Ribosome-binding factor A is a bacterial protein that helps the small ribosomal subunit mature. The site considered here spans a β-sheet surface rich in charged residues, its adjoining loops and a neighboring helix.

Target sequence: MDGYKRTDRLNELFREEIALLLQRKVKDPRVHDVTVTAVRTSPELDVAKVYVVVPGDAAARAAALEGLRHAAPFLRHELGRTLRLRRIPELRFEYDDVHERAMRIEQLLREIKASEADEAGERPATDADSTAPPLDEPRR

The starting design is a 63-residue minibinder with two helices: SIEMEEKIVDDEYKIYLFTKILKNIKKQIKKSGGKLQKIKKRDYKEYEKILESYKEKYRKRRQ

All structures and outcomes here are computed rather than measured, so every statement about binding is a prediction. Each candidate is made from the running best and compared with it, beginning with the starting design. Mutations always refer to the binder.

## Candidate 1: position 13

What does p.Tyr13Ile, in the binder's first helix, do to predicted affinity?

Predicted affinity falls sharply. Binder Tyr13 lies against target Ala38, Arg40, Tyr51 and Asp96, and hydrogen-bonds to Asp96. Isoleucine has neither the broad ring nor the hydroxyl, which may explain why the variant has no reliable modeled placement.

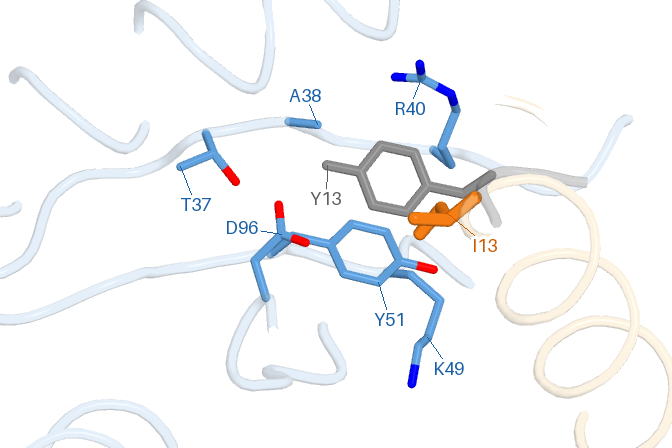
The p.Tyr13Ile variant laid onto the earlier pose, with the old side chain gray, the new one orange, and target residues including Ala38, Arg40, Tyr51 and Asp96 blue. In every panel, a dashed line is a polar contact in that particular model; the text counts only contacts that most of the models share.

## Candidate 2: positions 35 and 40

How does p.Lys35Asn + p.Lys40Tyr, in the second helix, fare?

Predicted binding is essentially unchanged, and the pair is not kept. Binder position 35 makes no lasting target contact as lysine or asparagine. Binder Lys40 rests on target Ile112, whereas the tyrosine only grazes target Leu109, so neither lysine appears essential.

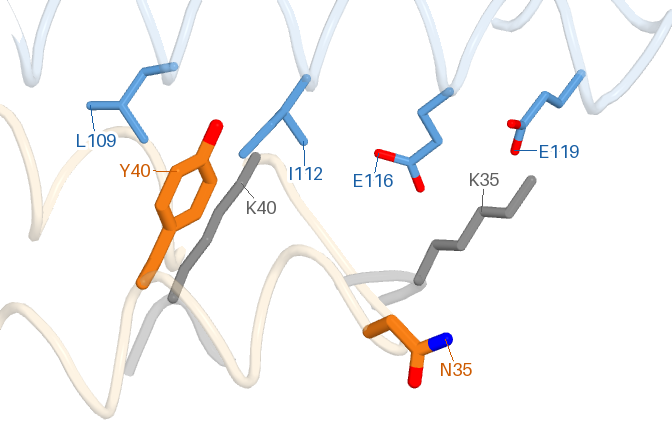
Mutations p.Lys35Asn + p.Lys40Tyr with target Leu109, Ile112, Glu116 and Glu119.

## Candidate 3: position 13

What follows from p.Tyr13Leu?

Predicted affinity decreases greatly. The binder can no longer be placed with confidence. Leucine branches farther from the backbone than isoleucine, but it too lacks a flat ring to lay against target Arg40 and Tyr51 and cannot hydrogen-bond to Asp96. Hydrophobicity alone seems insufficient here.

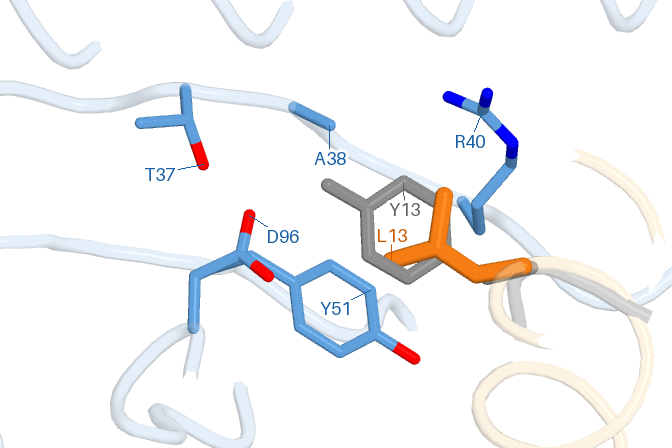
The p.Tyr13Leu variant on the earlier pose, beside target Ala38, Arg40, Tyr51 and Asp96.

## Candidate 4: positions 14 and 40

What happens with p.Lys14Met + p.Lys40Leu, one mutation in each helix?

Predicted binding is strongly reduced. Binder Lys14 forms a salt bridge with target Glu94 and touches Val98, while binder Lys40 meets target Ile112. The variant yields no dependable arrangement. Losing the salt bridge is a plausible cause, though the pair does not separate the mutations.

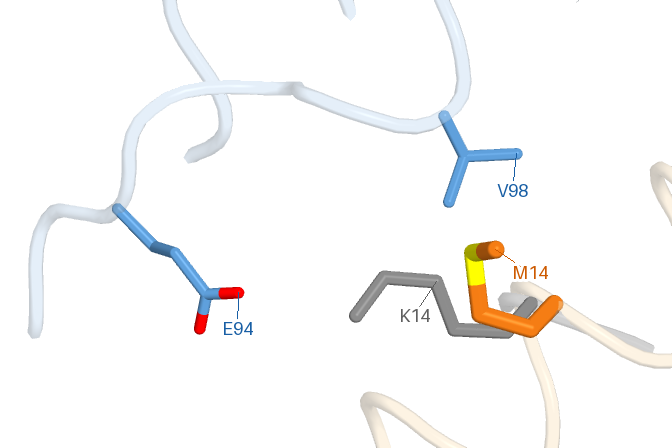
Mutation p.Lys14Met, overlaid on the earlier pose, with target Glu94 and Val98.

## Candidate 5: position 13

How does the polar replacement p.Tyr13Gln compare with the running best?

Predicted affinity falls steeply, and the bound position becomes uncertain. Glutamine can donate a hydrogen bond, but it is shorter than tyrosine and not aromatic. Together with isoleucine and leucine, it suggests that this spot favors a ring spanning the sheet with a hydroxyl reaching target Asp96.

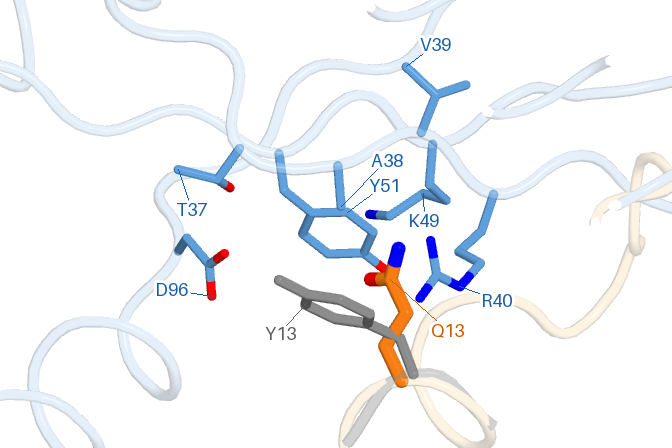
The p.Tyr13Gln variant on the earlier pose, among target Ala38, Arg40, Tyr51 and Asp96.

## Candidate 6: positions 2 and 21

What comes of adding aromatic rings to the first helix with p.Ile2Tyr + p.Ile21Phe?

Predicted affinity decreases. Binder Ile2 sits against target Val47, and binder Ile21 against Ala102 and Ile105 on the target helix. Either ring might be too bulky, but without a trustworthy model of the new complex the cause remains open.

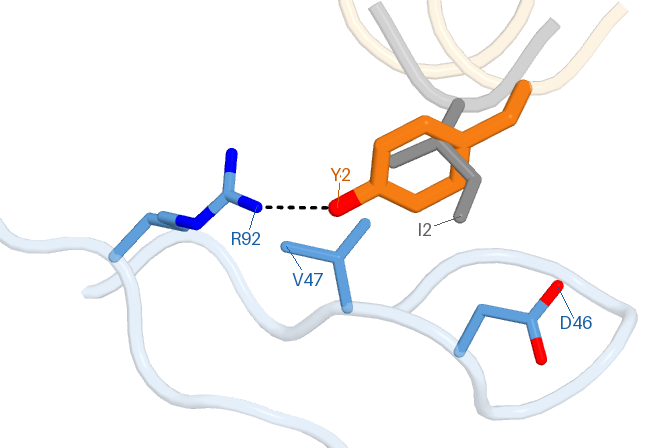
Mutation p.Ile2Tyr with target Asp46, Val47 and Arg92.

## Candidate 7: position 9

Which way does p.Val9Tyr move the prediction?

Predicted binding is greatly reduced. Val9, in the binder's first helix, nestles among target Arg40, Ser42 and Lys49. Tyrosine probably needs more room than this spot offers, and no convincing bound arrangement emerges.

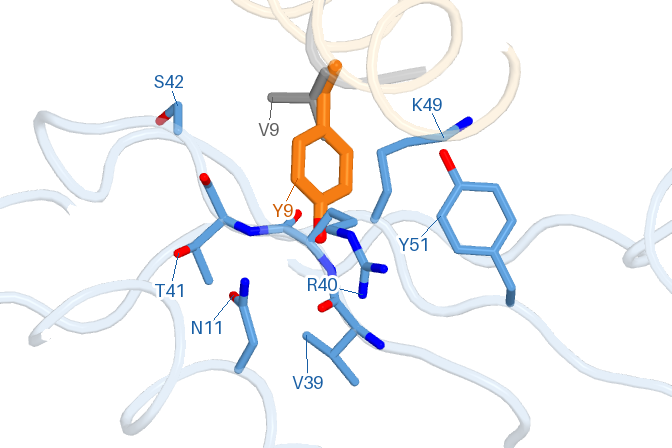
The p.Val9Tyr variant superposed on the earlier pose, near target Arg40, Ser42, Lys49 and Tyr51.

## Candidate 8: positions 6 and 36

What is the effect of p.Glu6Tyr + p.Leu36Lys?

Predicted affinity falls a long way. Binder Glu6 touches target Val47 and forms salt bridges with Lys49 and Arg92, while binder Leu36 lies on target Ile112. The mutations remove a complementary charge at the sheet and put a charge beside a hydrophobic patch. Either could matter, and the new contacts cannot be assigned reliably.

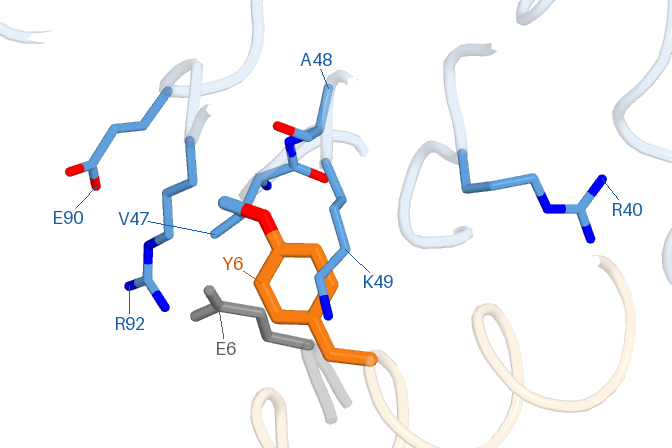
Mutation p.Glu6Tyr with target Val47, Lys49, Glu90 and Arg92.

## Candidate 9: position 9

How does the design respond to the acidic side chain of p.Val9Glu?

Predicted affinity decreases sharply. Although target Arg40 and Lys49 offer positive charges nearby, the variant finds no well-defined placement. Valine probably fits against the nonpolar stems of those side chains, where a longer, charged glutamate would be costly to bury.

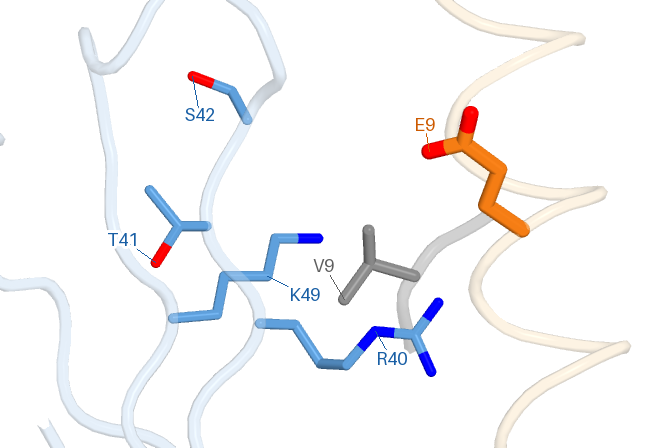
Mutation p.Val9Glu beside target Arg40, Thr41, Ser42 and Lys49.

## Candidate 10: positions 9 and 17

Where does p.Val9Ser + p.Leu17Met stand against the running best?

Predicted binding is much reduced, leaving the binder's placement unresolved. Serine offers less nonpolar surface than valine to target Arg40, Ser42 and Lys49, while methionine replaces a leucine that touches target Val98. This pair alone cannot show which change is responsible.

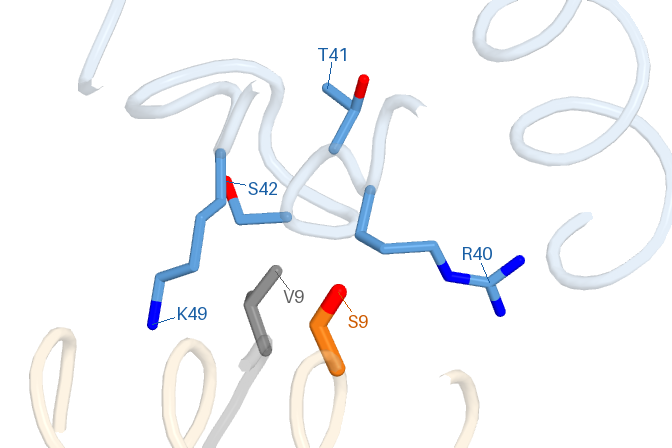
Mutation p.Val9Ser with target Arg40, Thr41, Ser42 and Lys49.

## Candidate 11: position 6

What does the charge reversal p.Glu6Arg produce?

It produces a large fall in predicted affinity. Binder Glu6 pairs with target Lys49 and Arg92, which arginine would be expected to repel, and the variant has no reliable pose. Both this result and the tyrosine-containing pair fit a preference for negative charge here.

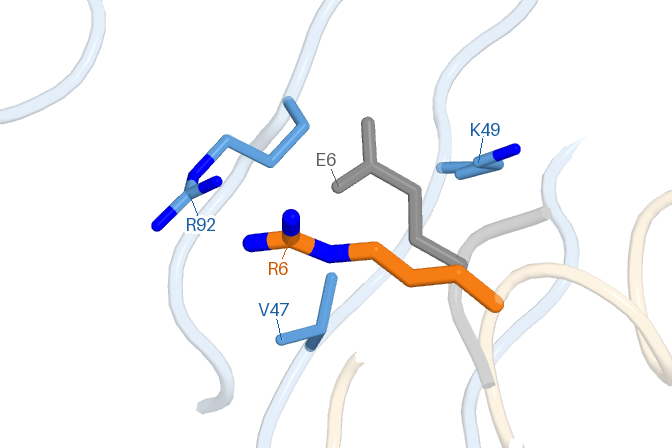
Mutation p.Glu6Arg near target Val47, Lys49 and Arg92.

## Candidate 12: positions 10 and 24

How does p.Asp10Val + p.Asn24Tyr, in the first helix, turn out?

Predicted affinity decreases steeply, so the starting design remains the running best. Binder Asp10 hydrogen-bonds to target Tyr51, and binder Asn24 to target Glu106. Valine removes a like charge near target Glu94, but disturbing the hydrogen bonds may outweigh that relief. The new contacts are uncertain, and neither mutation is isolated.

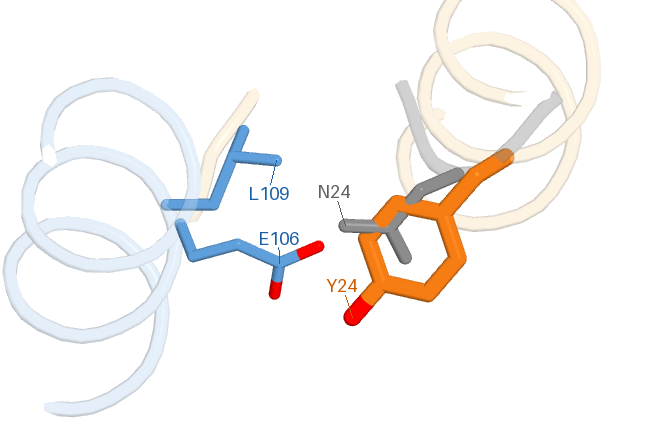
Mutation p.Asn24Tyr, laid onto the earlier pose, with target Glu106 and Leu109.

## Candidate 13: position 17

What does p.Leu17Met do on its own?

Predicted affinity rises greatly, and this candidate becomes the running best. Both leucine and methionine touch target Val98 from the middle of the binder's first helix, so the contacts do not explain the gain. The binder shifts, perhaps because flexible, unbranched methionine lets it settle better. The result also points to p.Val9Ser as the damaging mutation in candidate 10.

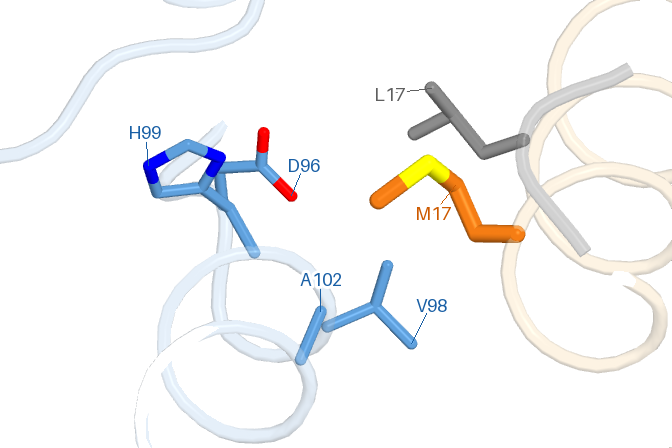
Mutation p.Leu17Met with target Asp96, Val98, His99 and Ala102.

## Candidate 14: position 58

With binder Met17 in place, what is the effect of p.Tyr58Trp?

Predicted binding is about unchanged, and the mutation is left behind. Neither ring, near the end of the second helix, holds a steady contact with the target. The pose shifts so that binder Glu5 touches and hydrogen-bonds to target Ser42, but also approaches the like-charged target Asp46.

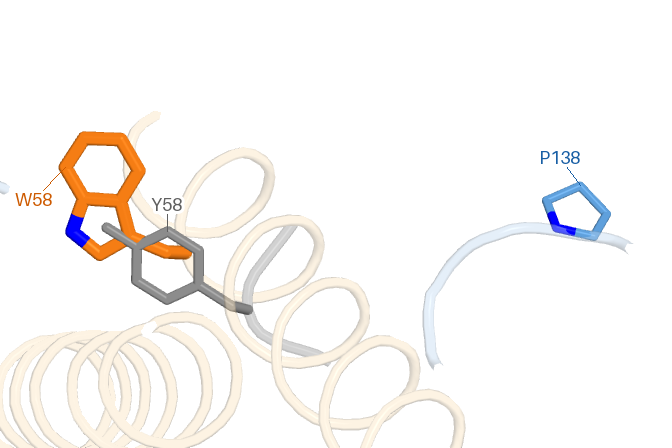
Mutation p.Tyr58Trp with target Pro138.

## Candidate 15: position 18

What happens when p.Phe18Tyr adds a hydroxyl to a ring in the first helix?

Predicted affinity increases, and Tyr18 joins Met17 in the running best. Phenylalanine contacts target Val98 and Arg101, while tyrosine keeps only the Val98 contact in this model. Elsewhere, binder Lys35 comes to rest on target Glu116. The hydroxyl may suit the polar surroundings, but the contacts give no clear explanation.

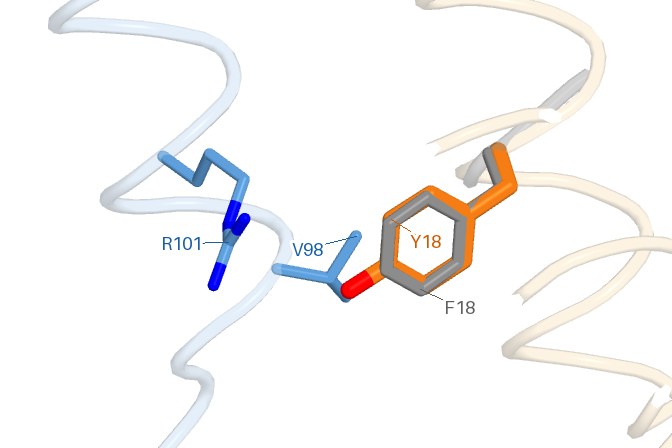
Mutation p.Phe18Tyr, with the old binder laid onto the new pose, beside target Val98 and Arg101.

## Candidate 16: positions 21 and 40

How does p.Ile21Leu + p.Lys40Leu compare with the running best?

Predicted binding is improved, and both mutations are carried forward. Binder position 21 touches target Ala102 before and after. Binder Lys40 has no stable contact by this stage, whereas Leu40 reaches target Ile105. As the pose shifts, binder Lys14 leaves target Val98, binder Lys35 leaves target Glu116, and binder Lys31 moves away from the like-charged target Lys113.

Added hydrophobic packing may help, though neither mutation can take sole credit. Since Leu40 is tolerated here, p.Lys14Met looks the likelier problem in candidate 4.

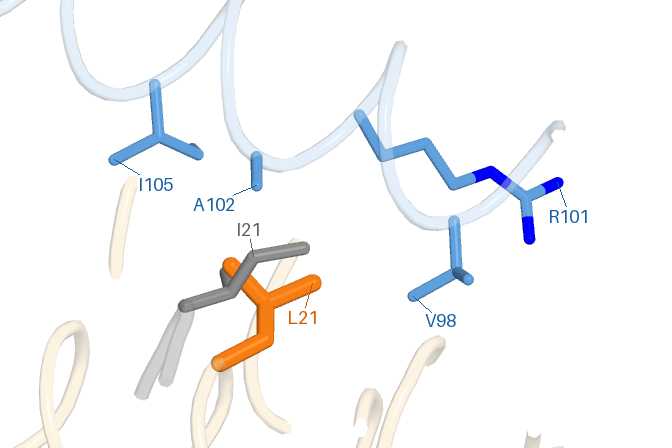
Mutation p.Ile21Leu with target Val98, Arg101, Ala102 and Ile105.

## Candidate 17: position 2

What does p.Ile2Met change at the start of the first helix?

Predicted affinity stays about level, so isoleucine is retained. Binder Ile2 now contacts target Asp46, Val47 and Glu90. Methionine keeps Val47 and Glu90, suggesting that either aliphatic side chain covers this edge of the sheet adequately.

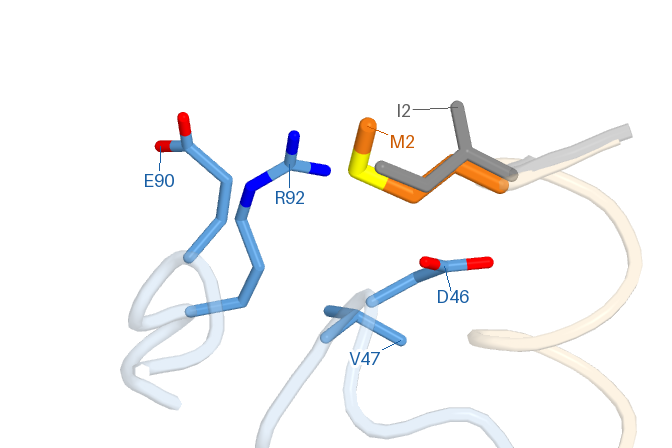
Mutation p.Ile2Met with target Asp46, Val47, Glu90 and Arg92.

## The overall best design

Candidate 16 is the overall best. It carries p.Leu17Met + p.Phe18Tyr + p.Ile21Leu + p.Lys40Leu, its interface is modeled with confidence, and predicted binding is greatly improved over the start.

Final sequence: SIEMEEKIVDDEYKIYMYTKLLKNIKKQIKKSGGKLQKILKRDYKEYEKILESYKEKYRKRRQ

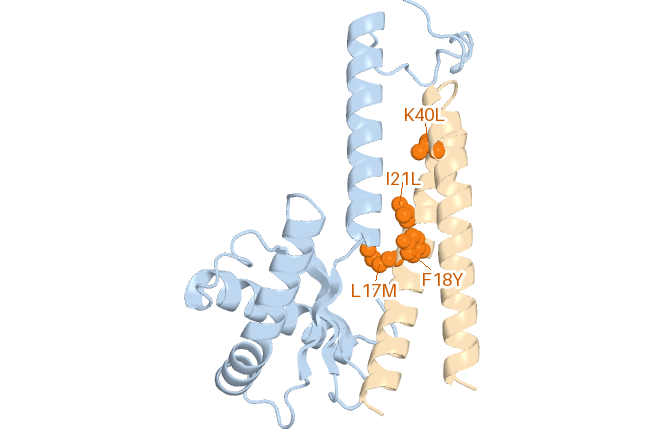
The whole final complex, with the target pale blue, the binder pale orange and the side chains that differ from the start as orange spheres.

## What this target wants from a binder

Against the sheet, the predictions favor an acidic binder residue at position 6 for target Lys49 and Arg92, a compact nonpolar valine at 9, and a tyrosine at 13 that hydrogen-bonds to target Asp96. They also support keeping binder Asp10, Lys14 and Asn24 opposite target Tyr51, Glu94 and Glu106, respectively, although that evidence comes only from paired mutations.

Along the target helix, they favor mostly hydrophobic side chains. In the final model, binder Met17 lies against target Val98 and His99, and binder Tyr18 touches target Val98 and hydrogen-bonds to Arg101. Binder Leu21 and Leu40, favored as a pair, meet target Ala102 and Ile105, while binder Leu36 covers target Leu108, Leu109 and Ile112.

The changes tried at binder positions 35 and 58 appear to offer little, as does methionine at 2. The predictions argue most clearly against a positive charge at 6, a bulky, charged or small polar residue at 9, and an aliphatic or amide side chain in place of the tyrosine at 13.